Shaping a minibinder against chorismate mutase

The starting design is a helical minibinder of 80 residues, and its target is a chorismate mutase from Kaistiaceae, possibly a single domain of the protein. Every structure and binding effect described here is predicted by computation rather than measured.

Target sequence: MSKAPADCATKEDIRAEIDRLDGELIGLLASRFGYVRRMAELKASPEEAVVPARIDEVLSHVAARAGTAGLDPDLARSLWSKLIDWNIAFERKAIAERTGGN

Starting binder: SREELLAQLAEVIEEAEELIEELEALGDEEGADRMRKQLNLAKMVYNGNYTLSHIRMFIEVAEELIEELRKRAAALRAAQ

Folding the sequences together gives this model.
Amino acid sequence: MSKAPADCATKEDIRAEIDRLDGELIGLLASRFGYVRRMAELKASPEEAVVPARIDEVLSHVAARAGTAGLDPDLARSLWSKLIDWNIAFERKAIAERTGGN
Amino acid sequence: SREELLAQLAEVIEEAEELIEELEALGDEEGADRMRKQLNLAKMVYNGNYTLSHIRMFIEVAEELIEELRKRAAALRAAQ
């Protein structure tokens, strides 16, 4: 049973809830990455890993959702920009290895 | 800096334009089409408001394609 922030009486209570949430976040990120791996299988060439219009779209969506949820939109954009950078690097490598040639 | 990255992107745009003409002249329409798609995206990135990280990553993939297609062009010239 999770404790709401107002119900946490100690630093230990707070840390336990943060640790629990971090585990849930990692699970969701891993699930999200499964779709990134699948996208790398569908793309024909490494240059397709960078889709500027989609980057804009994703960052807009997470910033808007963060604002609605009470999270700083700039923080959300910063986190998702880093995540997108890692996903692109993965896709470039995976596509190149699959389509590889000299 | 943003100024330096945009200068690099402008160079990529010029290189892509020249390479497209060369690939067309050599009959590599597939290569020309791939490069033309990247040229259009490069202009969008140049005129847009993208982060420095995303501009840099775009330049990297565009330069890799240019390198690949230059090798193809050289091979096609050597076969003539």
């Amino acid at each position: 049973m999770s404790k709401a922030p107002a119900d946490c009486a100690t630093k230990e209570d707070i840390r336990a809830e943060i640790d629990r949430l971090d585990g849930e976040l990692i699970g969701l990120l891993a699930s999200r990455f499964g779709y990134v791996r699948r996208m790398a299988e569908l793309k024909a060439s490494p240059e397709e890993a960078v889709v500027p219009a989609r980057i804009d779209e994703v960052l807009s969506h997470v910033a808007a959702r963060a604002g609605t949820a009470g999270l700083d939109p700039d923080l959300a954009r910063s986190l998702w920009s880093k995540l997108i950078d890692w996903n692109i690097a993965f896709e470039r490598k995976a596509i190149a290895e699959r389509t590889g040639g000299n | 800096s943003r100024e330096e990255l945009l200068a690099q992107l402008a160079e990529v745009i010029e290189e892509a334009e020249e390479l497209i003409e060369e690939l067309e002249a050599l009959g590599d329409e597939e290569g020309a089409d791939r490069m033309r798609k990247q040229l259009n995206l490069a202009k969008m990135v140049y005129n847009g408001n993208y982060t420095l990280s995303h501009i840099r990553m775009f330049i990297e993939v565009a330069e890799e394609l240019i390198e690949e297609l230059r090798k193809r062009a050289a091979a096609l010239r050597a076969a003539q």

The binder meets the target with its second and third helices and the loop between them. Helix 2 runs from target Glu47 to Pro52, and the loop reaches target Asp56. Helix 3 lies across target Val50, Ile55 and Ile88, with hydrogen bonds to the target's Asp85 and salt bridges to its Arg92. Each trial alters the best design so far, called the baseline.

1. Arginine 34 to glycine comes with glutamate 60 to aspartate. The original side chains form salt bridges with target Glu47 and Arg92, respectively. Should the binder carry both substitutions, its predicted affinity falls. No reliable bound structure emerges, but glycine cannot form a salt bridge, and the shorter aspartate may struggle to reach its partner.

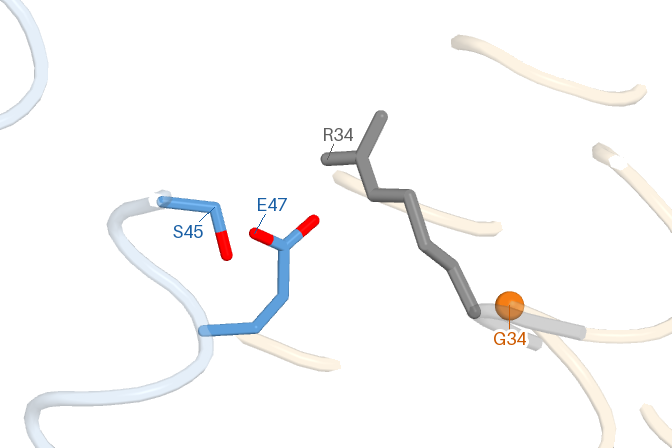
Arginine 34 to glycine near target Ser45 and Glu47, with the old side chain gray, the new residue orange and the target's residues blue. These views use one predicted model apiece and draw its polar contacts as dashes; some don't hold up in repeat predictions, and the text doesn't count them.

2. Tyrosine 50 to leucine is paired with histidine 54 to glutamine. The tyrosine rests against target Pro52 and hydrogen-bonds to Asp56, while the histidine touches target Ile55 and hydrogen-bonds to Asp85. In the model, this variant looks like a better binder, and it becomes the baseline. Leu50 lies against target Pro52 and Ile55, and Gln54 hydrogen-bonds to target Ser81 as well as Asp85. Binder Met44 and Phe58 also gain contact with target Ala53 and Pro52, respectively. The pair may match the surface more neatly, with leucine on the nonpolar patch and an amide on the polar one.

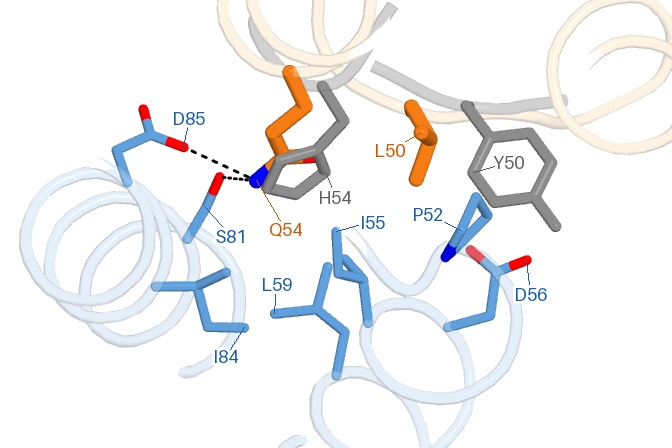
Tyrosine 50 to leucine and histidine 54 to glutamine, with target Pro52, Ile55, Asp56, Ser81 and Asp85.

3. Leucine 41 to valine alters a contact with target Pro52, and glutamate 68 to tyrosine replaces a residue that only grazes target Asn102. The prediction is a regression from the baseline. The binder's placement is uncertain, though valine's shorter reach and weaker preference for helices could contribute.

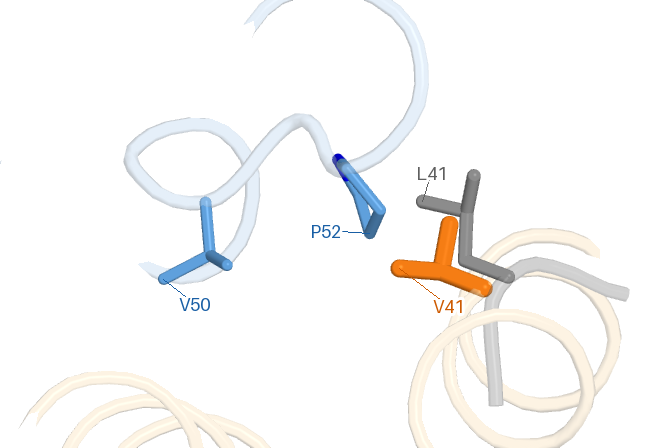
Leucine 41 to valine beside target Val50 and Pro52.

4. Valine 45 to tyrosine and leucine 50 to proline both replace residues on target Pro52, with the leucine also touching target Ile55. If the binder undergoes these changes, the complex is expected to form less readily. There is no dependable structure to inspect, but tyrosine may crowd the site and proline may distort the loop.

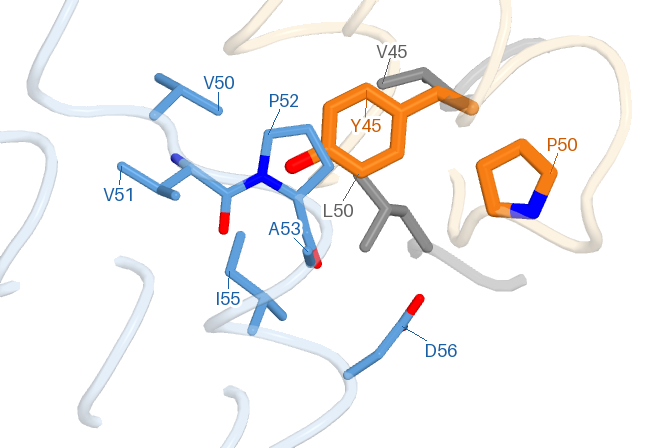
Valine 45 to tyrosine and leucine 50 to proline, overlaid on the earlier design's pose near target Pro52 and Ile55.

5. Glutamine 38 to isoleucine and leucine 65 to valine change two neighbors of target Glu47. With both in place, predicted affinity drops, and the new contacts cannot be established. Both replacements branch close to the backbone, which may suit their helices less well.

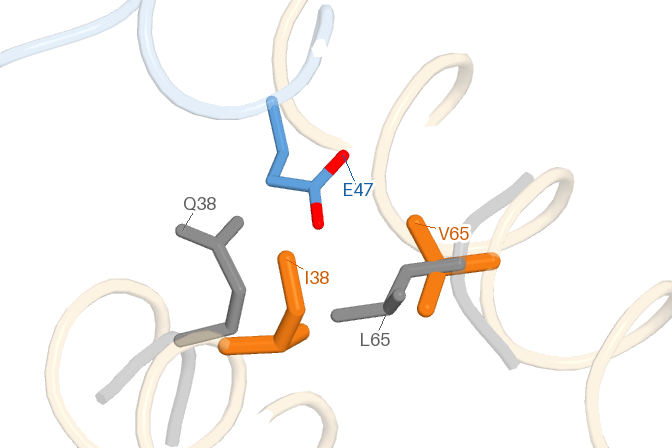
Glutamine 38 to isoleucine and leucine 65 to valine around target Glu47.

6. Leucine 50 to valine is combined with leucine 65 to phenylalanine. The first leucine covers target Pro52 and Ile55, and the second meets target Glu47. The modelled variant looks like a far worse binder than the baseline and finds no convincing position. Valine may be too short to span its patch, though the bulkier phenylalanine could also matter.

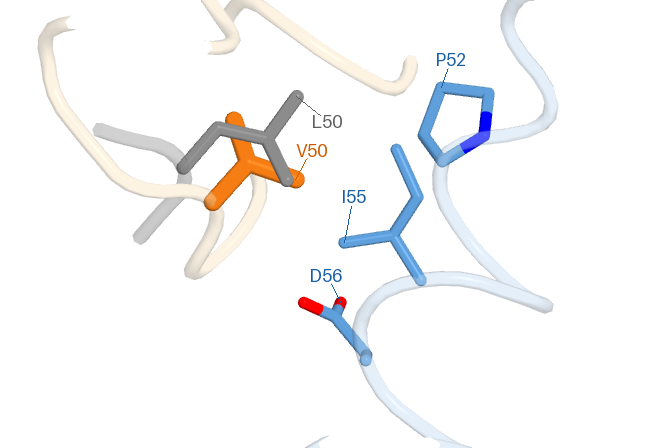
Leucine 50 to valine near target Pro52, Ile55 and Asp56.

7. Methionine 57 to phenylalanine changes a residue lying against target Asp85 and Ile88, while glutamate 68 to histidine changes the fringe near target Asn102. The computed result is a large regression, with no trustworthy arrangement of the complex. A rigid ring may not fit where flexible methionine does.

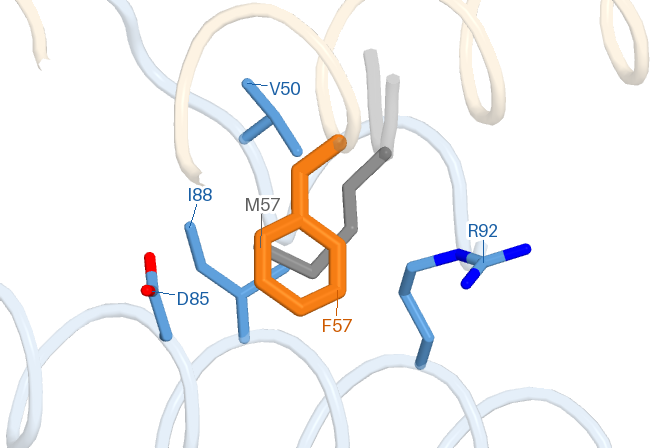
Methionine 57 to phenylalanine among target Val50, Asp85, Ile88 and Arg92.

8. Valine 61 to arginine accompanies leucine 65 to methionine. Both old residues touch target Glu47, and the valine also nestles against target Val50 and Arg92. After these substitutions, the complex is predicted to form far less readily. Its geometry is unresolved, but a long, positive side chain could crowd this spot and repel target Arg92.

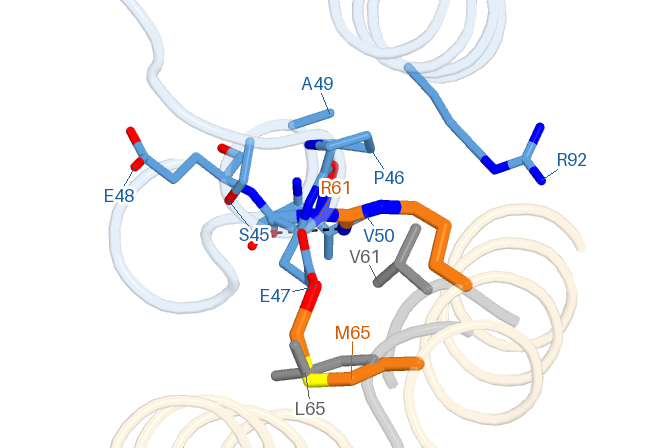
Valine 61 to arginine and leucine 65 to methionine, with target Glu47, Val50 and Arg92.

9. Arginine 34 to valine replaces the salt bridge partner of target Glu47, and leucine 50 to lysine replaces the residue over target Pro52 and Ile55. Should the binder carry both, its expected affinity falls sharply. No clear binding mode appears. Losing a charge pair while putting a charge on a nonpolar patch is a plausible cause.

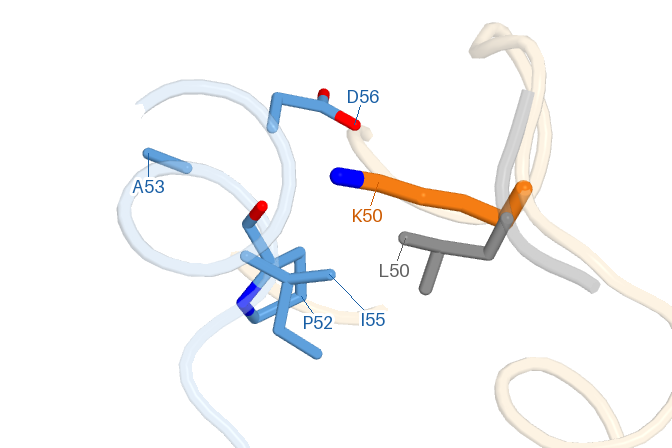
Leucine 50 to lysine, overlaid on the earlier design's pose near target Pro52, Ile55 and Asp56.

10. Methionine 57 to tryptophan and leucine 65 to lysine alter helix 3, the first at target Asp85 and Ile88, the second at target Glu47. In prediction, the variant looks like a much worse binder than the baseline. It cannot be placed reliably, but the result fits the suspicion from trial 7 that position 57 has little room for a ring.

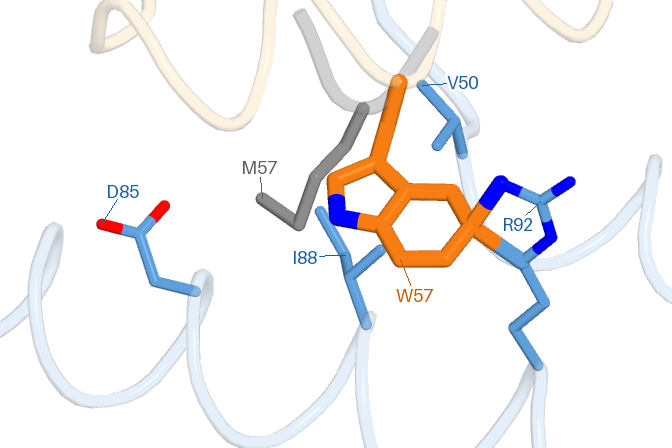
Methionine 57 to tryptophan among target Val50, Asp85, Ile88 and Arg92.

11. Leucine 41 to asparagine comes with serine 53 to asparagine. The leucine touches target Pro52, and the serine hydrogen-bonds to target Asp85. The prediction is a large improvement, and both substitutions enter the baseline. Each asparagine keeps its predecessor's contact, and binder Met44 now reaches target Pro52 too. Such modest changes do not readily explain the size of the gain, and neither substitution can be credited alone.

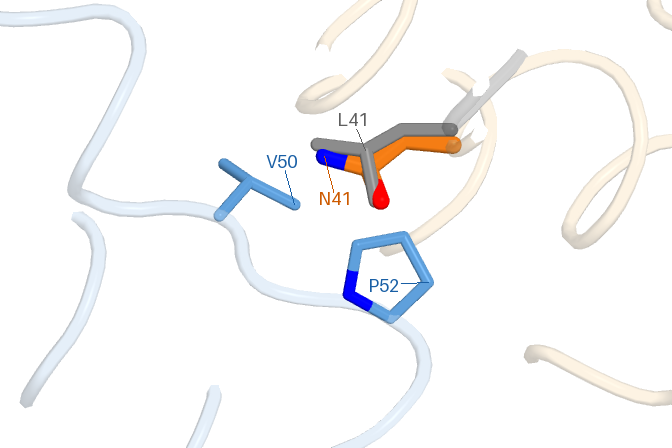
Leucine 41 to asparagine beside target Val50 and Pro52.

12. Valine 61 to leucine is paired with leucine 65 to phenylalanine. Both outgoing residues meet target Glu47, with the valine also against target Val50 and Arg92. If the binder undergoes these changes, the modelled complex forms far less readily. Phe65 still touches target Glu47, but Leu61 keeps only target Val50 and Arg92, and binder Met44 leaves target Pro52. The extra bulk may nudge the binder out of its close fit.

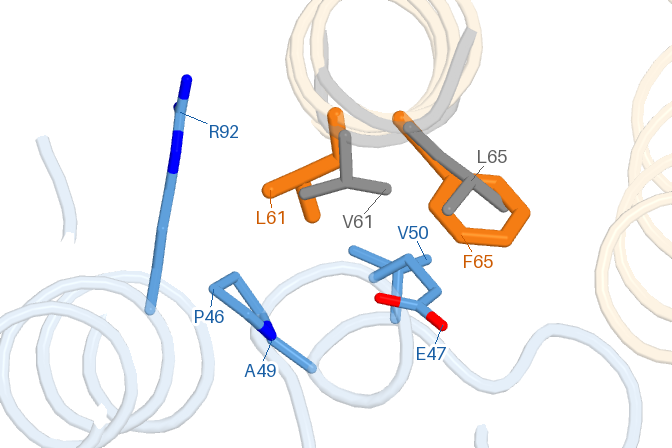
Valine 61 to leucine and leucine 65 to phenylalanine, with target Glu47, Val50 and Arg92.

13. Asparagine 41 to leucine restores the original residue at target Pro52, while valine 61 to glutamate changes the one between target Glu47, Val50 and Arg92. With this pair, predicted affinity drops steeply, and the bound structure is uncertain. The reversal may undo part of the earlier gain, and glutamate may sit poorly beside the target's nonpolar Val50 and negative Glu47.

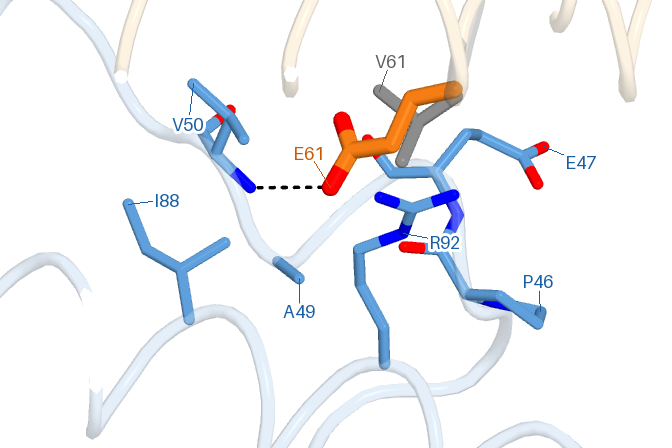
Valine 61 to glutamate near target Glu47, Val50, Ile88 and Arg92.

14. Asparagine 41 to glutamate and glutamate 60 to proline change a contact with target Pro52 and a salt bridge with target Arg92, respectively. The computed variant looks like a far worse binder than the baseline, with no well-defined placement. Proline cannot keep the salt bridge and probably disrupts helix 3, though the new charge at position 41 may add to the cost.

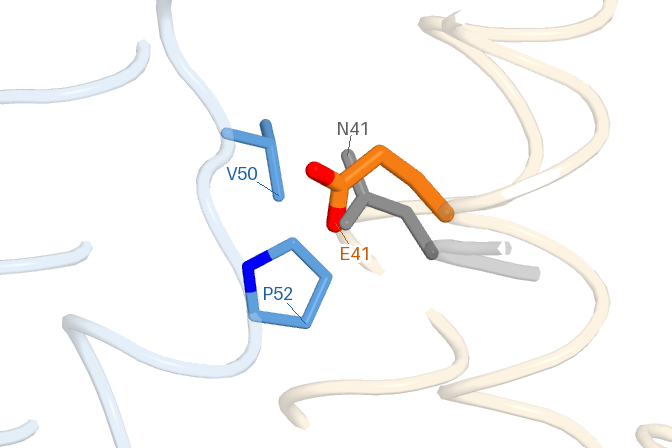
Asparagine 41 to glutamate beside target Val50 and Pro52.

15. Valine 61 to aspartate joins glutamate 64 to tryptophan. The valine touches target Glu47, Val50 and Arg92, and the glutamate pairs with that arginine. The predicted outcome is a large regression. Asp61 forms its own salt bridge with target Arg92 but loses target Val50, while Trp64 rests on target Pro46. Binder Met57 gains target Arg92, yet it and Asn53 both lose target Asp85, and binder Phe58 leaves target Pro52. The new charge pair apparently cannot offset this wider disturbance.

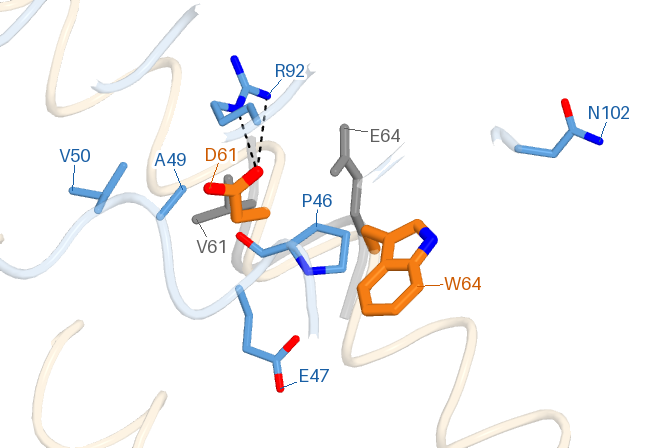
Valine 61 to aspartate and glutamate 64 to tryptophan, with target Pro46, Glu47, Val50 and Arg92.

16. Glutamine 38 to leucine and valine 45 to alanine change helix 2 where it touches target Glu47 and Pro52, respectively. With both, the complex is expected to form more readily, and the variant becomes the baseline. Leu38 only brushes target Glu47, and Ala45 stays on target Pro52, which binder Met44 no longer touches. Binder Asn49 gains a backbone hydrogen bond to target Asp56. The smaller alanine may let the loop settle closer, and both new residues favor helices.

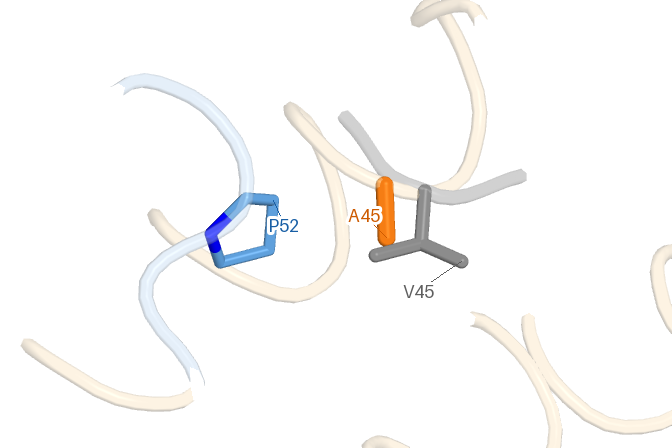
Valine 45 to alanine against target Pro52.

The best design overall comes from trial 16 and is predicted to bind far better than the start. It carries Leu50 and Gln54 from trial 2, Asn41 and Asn53 from trial 11, and finally Leu38 and Ala45.

Final binder: SREELLAQLAEVIEEAEELIEELEALGDEEGADRMRKLLNNAKMAYNGNLTLNQIRMFIEVAEELIEELRKRAAALRAAQ

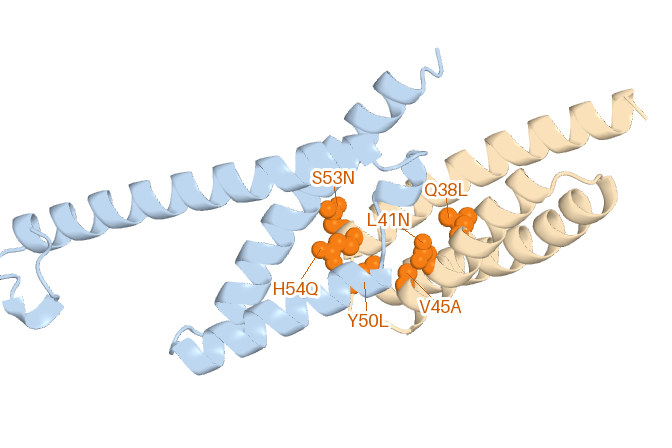
The whole final complex, with the target pale blue, the binder pale orange and the side chains that differ from the start as orange spheres.

What does this target want from a binder? Because the substitutions come in pairs, preferences at single positions are inferences. Around target Pro52, the predictions favor a close fit from binder Asn41, a small Ala45, Phe58 and a nonpolar Leu50 that also covers target Ile55. Alongside that patch they favor hydrogen bonds, with amides at binder positions 53 and 54 facing target Asp85 and a backbone bond between binder Asn49 and target Asp56.

Farther along helix 3, the predictions favor flexible Met57 against target Ile88, compact Val61 against target Val50 and Leu65 against target Glu47. They also favor keeping the salt bridges from binder Arg34 to target Glu47 and from binder Glu60 and Glu64 to target Arg92. They argue against aromatic rings at binder positions 57 and 65, added bulk or charge at 61, a shorter or charged residue at 50, and proline in the contact loop or helix 3.